Stepwise replacements in a minibinder against NAD(P)H:quinone oxidoreductase

The target is NAD(P)H:quinone oxidoreductase from Gammaproteobacteria.

Target sequence: MQGARARLRTVPPVDVVIEQPQPRIPAEGPPYASHEDLRECAGLVLGSPTRFGNMAAPLKHFLDGTSALWVSGALVGKPAAVFTSTQTMHGGQETTLLSMMLPLLHHGMVLVGLPYTEVALNQTTTGGSPYGASHVAGSSAHGRLSDDERTLAQLLGRRVAELAVKLAR

Starting binder sequence: MAEILFIIPQSPDYVLNQEYDEDDNLIIDLRIPSPDAADNSDVGVILFSPIEAYGVDNAPPGAVKRFRIIVTDDDGDEYYVEEYDDD

The predicted pose of the binder on its target:
Amino acid sequence: MQGARARLRTVPPVDVVIEQPQPRIPAEGPPYASHEDLRECAGLVLGSPTRFGNMAAPLKHFLDGTSALWVSGALVGKPAAVFTSTQTMHGGQETTLLSMMLPLLHHGMVLVGLPYTEVALNQTTTGGSPYGASHVAGSSAHGRLSDDERTLAQLLGRRVAELAVKLAR
Amino acid sequence: MAEILFIIPQSPDYVLNQEYDEDDNLIIDLRIPSPDAADNSDVGVILFSPIEAYGVDNAPPGAVKRFRIIVTDDDGDEYYVEEYDDD
């Protein structure tokens, strides 16, 4: 099945002063996500660094603004997955992954995890979890994922894409 | 073509350049301003290759065609930590 492609977006920073009520095009990097991006997607993957066991505030702020999509059920039945990174092995990766799943469940999405039939999940001494992919940044060689972390991240993306293709009709 | 939407917050610890080619394949350069930044968990988020799920060898159209991680060392020289190009 060759029917999936990626669309990468970011979210605006959270600021104490809101001077532009309209979305801005960022100077660099991915465009800001829109509600139309959410309506159009066949699958959703949220990534965030850990912040005290939770997603980063800008991502949460974006999700807090999605009540109209929730009312309309725009995301209902679409597959979703989450991934995160921590600085240290005990930096709260699993709590962050689980807490990121909560708004997706409220939107009626189908959560996609990682199965223990994947040997990398049993073997990893770095990031990895059944809840979603994770990376332990402080033990890596300057931005390198471990082989197990890479295998699990790629598997997560494939599982979301394959399910999205089957369900997009 | 099913669209898989990836949403990742911004970080001051990297600059991501992306573009879509004429076949809607994603081309990504991730620039990291120091080796210490490369070990930061903010950078670790974008390094996760759920985006790369269709950017490996023999990926279908609409996948990641190029993914490069470029770190600036303490002397200001750039080097590649990770590199995938469609030859």
């Amino acid at each position: 099945m060759q029917g999936a492609r990626a669309r990468l977006r970011t979210v605006p920073p959270v600021d104490v002063v809101i001077e532009q009520p309209q979305p801005r095009i960022p100077a660099e990097g991915p465009p800001y996500a829109s509600h139309e991006d959410l309506r159009e997607c066949a699958g959703l993957v949220l990534g965030s660094p850990t912040r005290f066991g939770n997603m980063a505030a800008p991502l949460k702020h974006f999700l807090d603004g999605t009540s109209a999509l929730w009312v309309s059920g725009a995301l209902v039945g679409k597959p979703a997955a989450v991934f995160t990174s921590t600085q240290t092995m005990h930096g709260g990766q699993e709590t962050t992954l689980l807490s990121m799943m909560l708004p997706l469940l409220h939107h009626g999405m189908v959560l996609v995890g990682l199965p223990y039939t994947e040997v990398a999940l049993n073997q990893t001494t770095t990031g990895g979890s059944p809840y979603g992919a994770s990376h332990v940044a402080g033990s890596s060689a300057h931005g390198r994922l471990s082989d197990d972390e890479r295998t699990l991240a790629q598997l997560l993306g494939r599982r979301v894409a394959e399910l999205a293709v089957k369900l997009a009709r | 073509m099913a669209e898989i939407l990836f949403i990742i917050p911004q970080s001051p610890d990297y600059v991501l350049n992306q573009e879509y080619d004429e076949d809607d394949n994603l081309i990504i350069d991730l620039r990291i301003p120091s080796p210490d930044a490369a070990d930061n968990s903010d950078v670790g988020v974008i390094l996760f290759s759920p985006i790369e799920a269709y950017g490996v060898d023999n990926a279908p159209p609409g996948a990641v065609k190029r993914f490069r991680i470029i770190v600036t060392d303490d002397d200001g020289d750039e080097y590649y930590v990770e590199e995938y190009d469609d030859d």

All structures and binding changes described here are computed predictions rather than laboratory measurements.

1. The starting design is the first template, the running best against which a trial is compared. It receives F to R at position 6, A to G at position 38 and E to D at position 52. Binder F6, in the first strand, packs against target A6, L8 and V45 and forms backbone hydrogen bonds with target R7 and R9. In the binder's helices, A38 rests on target H142 and E52 grazes target R150 and Q154. The predicted effect is strongly negative, and no reliable pose emerges. Placing a charge among nonpolar side chains is a plausible cause, although the replacements cannot be separated.

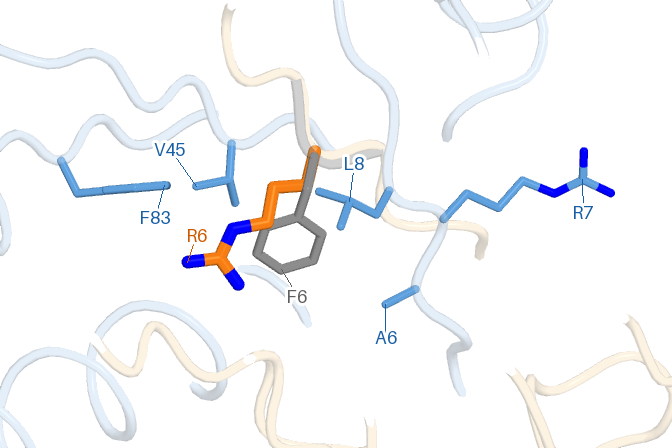
F to R at position 6 near target A6, R7, L8, V45 and F83, with the old side chain gray, the new one orange and target residues blue. Each close-up shows one of several predicted models, with close polar atoms joined by dashes; the description keeps to bonds found in a majority of the models.

2. This trial makes A to T at position 53, where the binder's second helix only brushes target Q154. The variant ranks lower. Its placement is uncertain, so contacts offer no explanation, but threonine branches close to the backbone and may suit the helix less well than alanine.

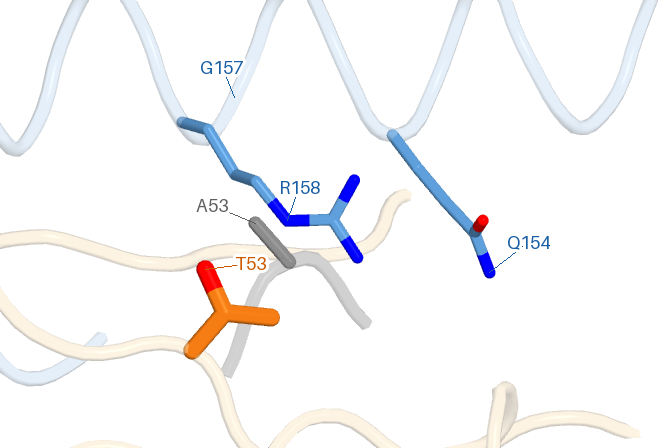
A to T at position 53, laid onto the template's pose, near target Q154, G157 and R158.

3. The replacements are L to I at position 47, A to E at position 53 and E to R at position 82. Binder L47 lies against target L145, A53 is barely at the interface, and E82 forms a salt bridge with target R150. Together they have a negative predicted effect. The pose shifts, and none of the new residues holds a steady contact. An arginine facing target R150 could turn attraction into repulsion, though the other changes may contribute.

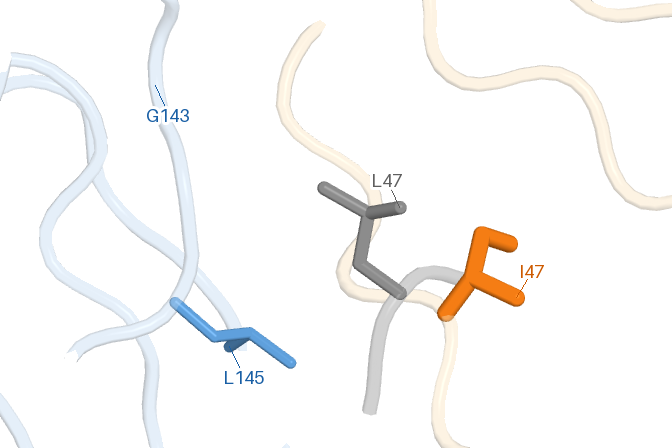
L to I at position 47, with target G143 and L145.

4. The binder receives A to W at position 2. This strand residue forms backbone hydrogen bonds with target G3 and R5 and fits against target A4, A164 and V165. The design ranks far lower and cannot be placed with confidence. A space that suits a methyl group probably cannot take an indole ring without disturbing the strand pairing.

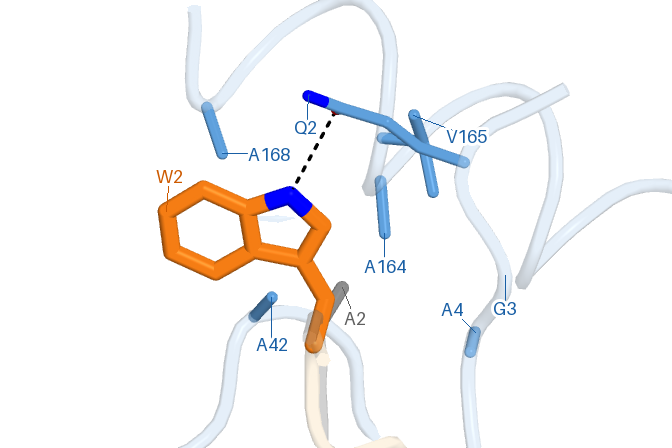
A to W at position 2 among target Q2, G3, A4, A42, A164, V165 and A168.

5. Next comes P to D at position 50, a residue of the second helix that packs against target F83 and A153. The predicted effect is negative. No dependable pose is found, perhaps because a carboxylate is costly to bury against this nonpolar patch.

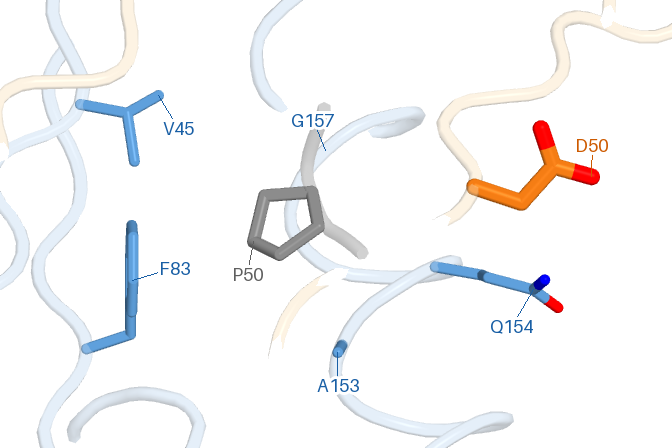
P to D at position 50, laid onto the template's pose, near target V45, F83, A153, Q154 and G157.

6. This trial combines Q to W at position 10 with S to Y at position 41. Binder Q10, in a loop, touches target T10, while S41 rests on target T86; their backbones hydrogen-bond to target T10 and Q87, respectively. The pair ranks lower. Binder W10 keeps its hydrogen bond and reaches target P30, while Y41 spreads over target P49, T86 and Q87 and bonds to target S85. However, binder L16 and Q18 lose hold of target P30, suggesting that the added bulk displaces useful packing.

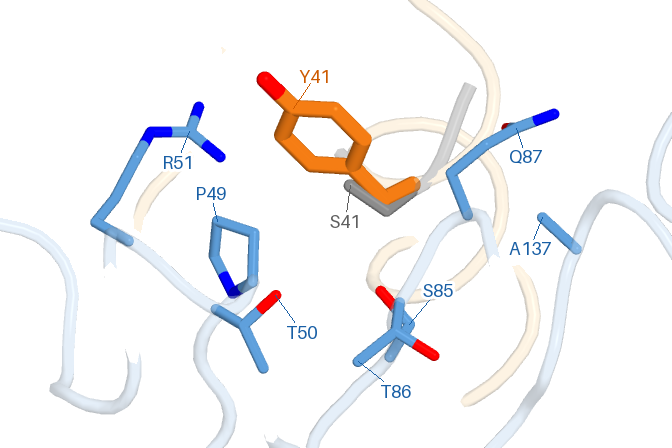
S to Y at position 41, with target P49, T50, R51, S85, T86, Q87 and A137.

7. The replacements are V to T at position 15 and S to A at position 49. Binder V15, in the second strand, grazes target E28, and S49, in the second helix, lightly touches target L145, R150, A153 and Q154. The predicted effect is strongly positive, and the variant becomes the template. Binder T15 still skims target E28, but A49 now lies near target L8, while binder P9 and V81 gain packing on target P49 and G143, respectively. Alanine favors helices and may let this one settle differently, but neither replacement is tested alone.

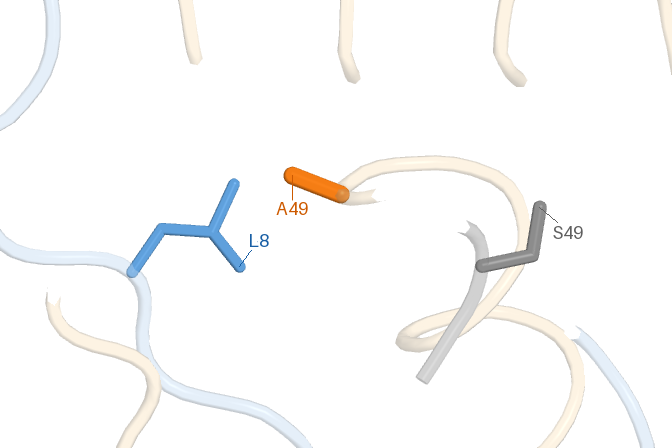
S to A at position 49 near target L8, with the old binder laid onto the new pose.

8. The new template receives N to I at position 17, a second-strand residue with no steady target contact. The result ranks far lower. Isoleucine finds no partner either, but the pose shifts, and neighboring binder L16 loses its packing on target L8 and P30 and its backbone hydrogen bond with target G29. The asparagine may help position this strand indirectly.

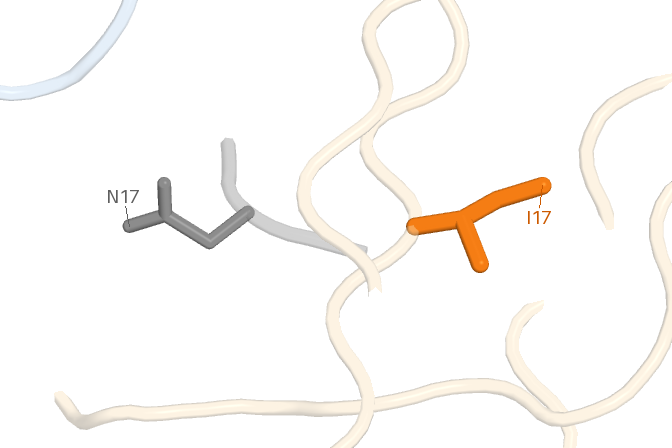
N to I at position 17, with the old binder laid onto the new pose and no target residue close enough to draw.

9. This trial makes P to L at position 50, where the proline, in the current template, has no lasting contact with the target. The predicted effect is positive, and leucine is carried forward. It only brushes target L8, while binder I8 regains that residue and binder Y14 and L16 pack on target G29; binder E3 loses its salt bridge with target R5. Removing proline may regularize the helix. Aspartate also removes it, yet ranked lower on the starting template, so a nonpolar side chain probably matters too.

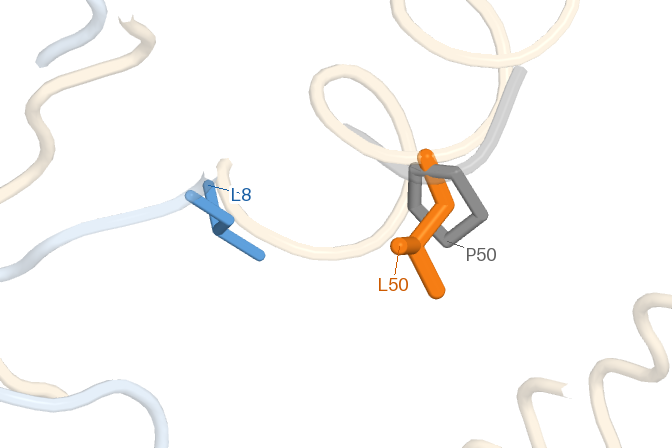
P to L at position 50, with target L8.

10. The binder receives I to Q at position 4, I to A at position 8 and D to N at position 42. Both isoleucines belong to the paired first strand, I4 packing on target G43, V160 and A161, and I8 on target L8 and G47. Binder D42 touches target P49 and forms a salt bridge with target R51. This combination ranks lower, with a shifted pose. Positions 4 and 8 keep their backbone bonds, but binder Q4 brings a polar amide into nonpolar surroundings, A8 no longer reaches target L8, and N42 exchanges the salt bridge for a backbone bond to target S85. Any of these could be costly.

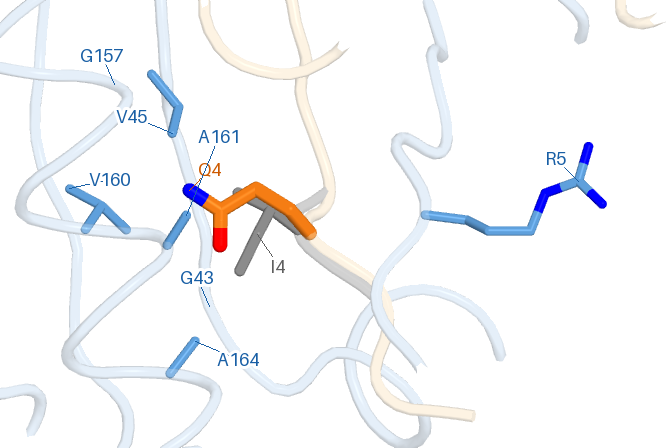
I to Q at position 4 among target R5, G43, V45, G157, V160, A161 and A164.

11. The replacement is A to K at position 38, where the binder's first helix rests on target H142. Its predicted effect is negative. Lysine makes no stable contact, and adjacent binder D39 loses its hydrogen bonds to target Q87 and H142. The long, charged side chain seems to prevent close approach to this target loop.

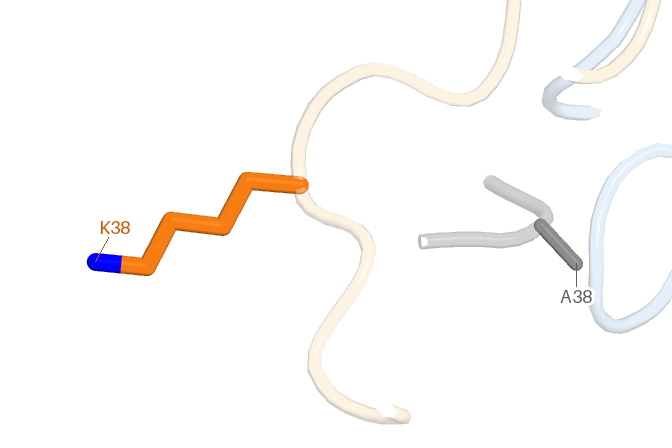
A to K at position 38, with the old binder laid onto the new pose and no target residue close enough to draw.

12. The second helix takes F to L at position 48, I to F at position 51 and E to A at position 52. Binder F48 now packs broadly against target F83, A133, S134, H135, L145, E149 and A153. Binder I51 meets target L145, R150, A153 and Q154, and E52 lies on target F83 and A153. The ranking is essentially unchanged, and the template is retained. All the new residues lose some packing, but binder F6 and I8 gain contact with target F83, which may compensate.

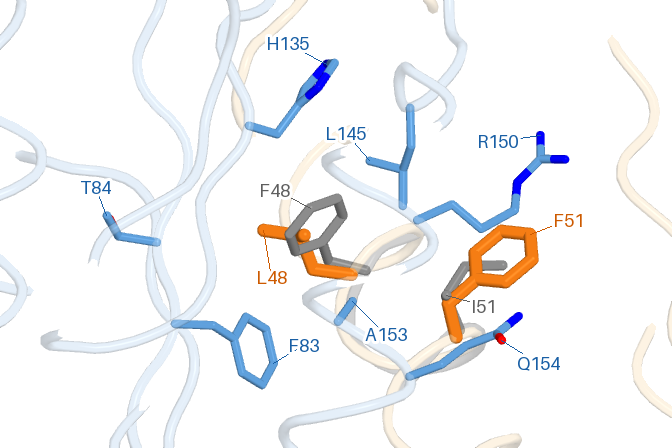
F to L at position 48 and I to F at position 51, with target F83, T84, H135, L145, R150, A153 and Q154.

13. This trial joins P to R at position 35, D to N at position 42 and A to L at position 49. Binder P35 touches target H142, D42 pairs with target R51, and A49 packs on target F83. The variant ranks far lower. In a shifted pose, binder R35 and A38 are both off target H142, N42 bonds to target S85 without the salt bridge, and L49 additionally reaches target A153. The loss of charge at position 42 recurs from trial 10, which makes it a suspect without isolating it.

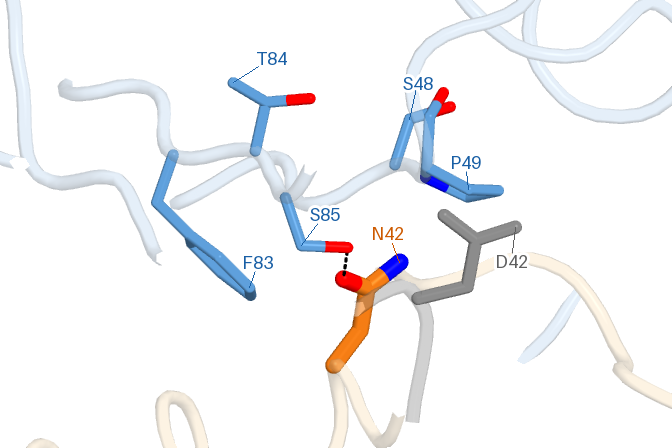
D to N at position 42 near target S48, P49, F83, T84 and S85, with the old binder laid onto the new pose.

14. Here N to I at position 17 accompanies D to E at position 85, both strand positions without steady target contacts. The predicted effect is strongly negative. Neither new residue engages the target, the pose moves, and binder L16 leaves target G29 and P30. The resemblance to trial 8 points to the isoleucine as the likelier cause.

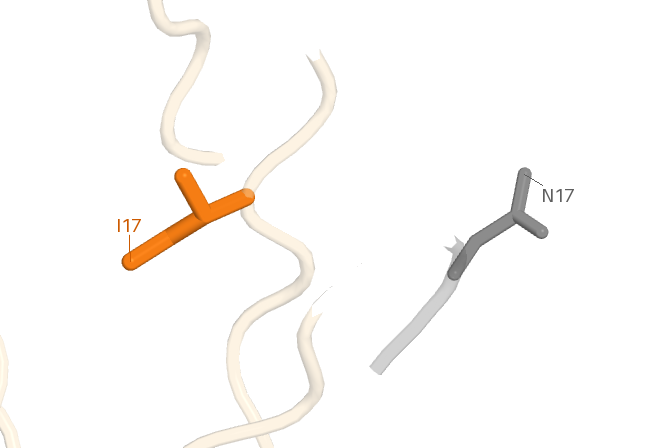
N to I at position 17, with the old binder laid onto the new pose and no target residue within drawing range.

15. Now N to I at position 17 is paired with Q to L at position 18; neither template residue consistently touches the target. The design ranks lower. Binder L18 packs on target L8, G29 and P30, but the pose shifts and binder Y14 and L16 lose target G29. The drop is smaller than in the other trials with this isoleucine, so the leucine may partly offset it.

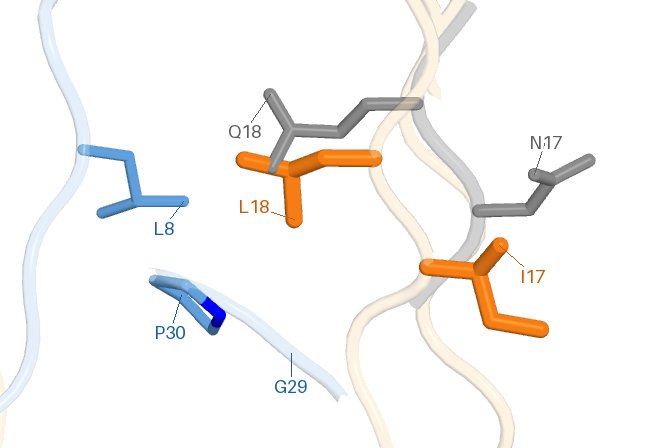
Q to L at position 18 and N to I at position 17, with target L8, G29 and P30.

16. The replacements are Q to L at position 18, I to A at position 46 and Y to F at position 54. Binder Q18 lacks a steady partner, while in the second helix I46 grazes target L8 and Y54 packs on target Q154. The variant ranks higher and becomes the template. Binder L18 settles on target A6 and L8, whereas A46 and F54 make no lasting contact; binder I8 gains target F83, and binder L16 leaves target G29 and P30. Better nonpolar cover of the target's strand is a plausible reason, though the credit cannot be divided.

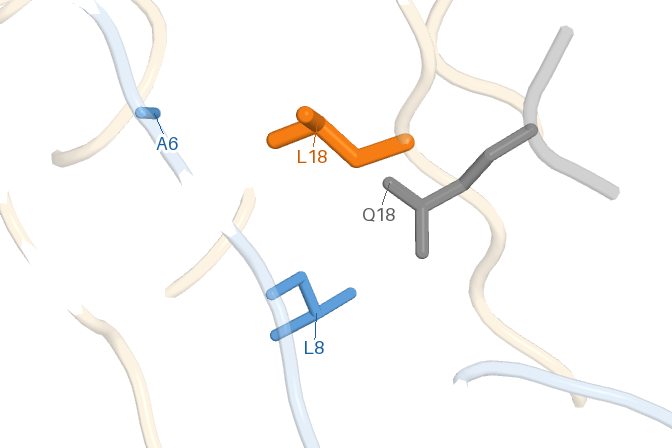
Q to L at position 18 near target A6 and L8, with the old binder laid onto the new pose.

17. This trial makes E to A at position 52, where the glutamate packs against target F83 and A153. The predicted effect is neutral, and the template stands. Alanine only skims target A153, Q154 and G157, while binder V45 gains target F83 and binder I51 gains target L145. As trial 12 also suggests, the glutamate appears dispensable, perhaps because its neighbors take up the packing.

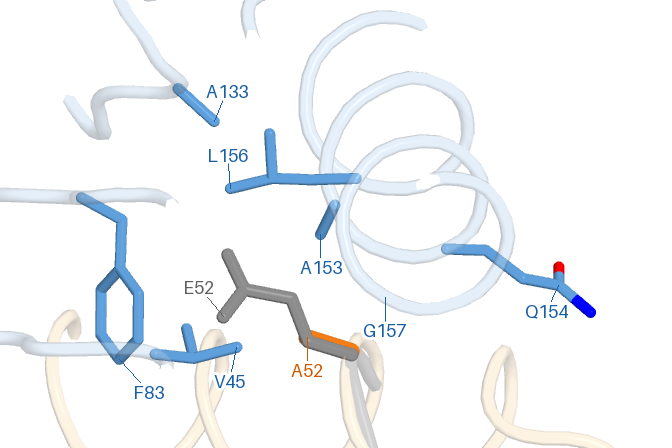
E to A at position 52 among target V45, F83, A133, A153, Q154, L156 and G157.

18. The binder receives G to V at position 44, where its second helix passes close to target S85 and H135 with little contact. The variant ranks far lower. Valine packs on both residues, but binder A38 loses target H142 and G143, and binder D39 loses its backbone bond to target Q87. The branched side chain probably acts as a wedge, lifting the neighboring segment away.

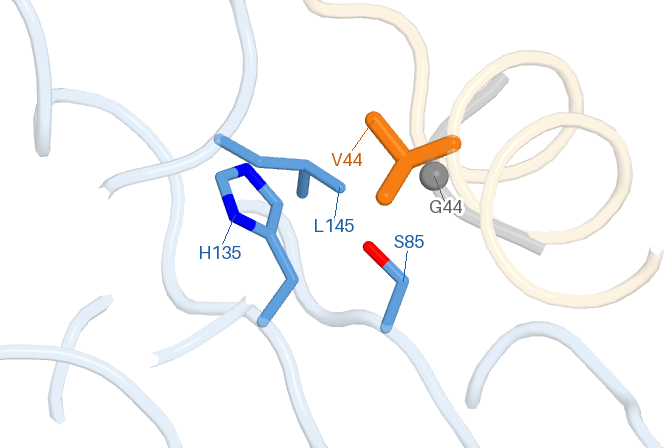
G to V at position 44, with target S85, H135 and L145.

The best design is that of trial 16, which ranks far higher than the start and has a confidently predicted interface. It carries V to T at position 15, Q to L at position 18, I to A at position 46, S to A at position 49, P to L at position 50 and Y to F at position 54.

Final binder sequence: MAEILFIIPQSPDYTLNLEYDEDDNLIIDLRIPSPDAADNSDVGVALFALIEAFGVDNAPPGAVKRFRIIVTDDDGDEYYVEEYDDD

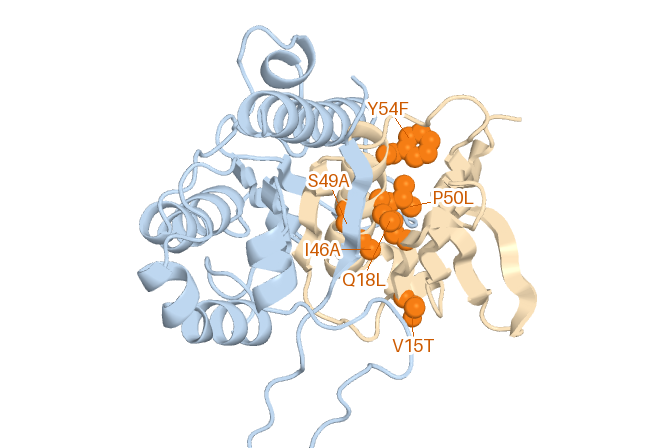
The whole final complex, with the target pale blue, the binder pale orange and side chains that differ from the start as orange spheres.

The predictions favor a binder whose first strand, positions 2 to 8, pairs with the target's backbone along both G3 to R9 and A42 to G47. That strand appears to need a small residue at position 2 and nonpolar side chains at positions 4 to 8, with leucine at position 18 adding cover over target A6 and L8. The second helix presents nonpolar residues at positions 47, 48, 49 and 51 to the surface around target F83, L145 and A153. Some variation is tolerated at positions 48, 51 and 52, and leucine is preferred to proline at position 50.

Close approach to the target loops bearing Q87 and H142 is favored by alanine at binder position 38 and glycine at 44, with D39 and S41 supplying hydrogen bonds. Acidic residues at binder positions 42 and 82 complement target R51 and R150, although neither is tested alone. The predictions disfavor bulk at positions 2, 38 and 44, isoleucine at position 17 and, on the starting template, aspartate at 50 and threonine at 53. Added contacts tend not to help when they displace those of neighboring residues.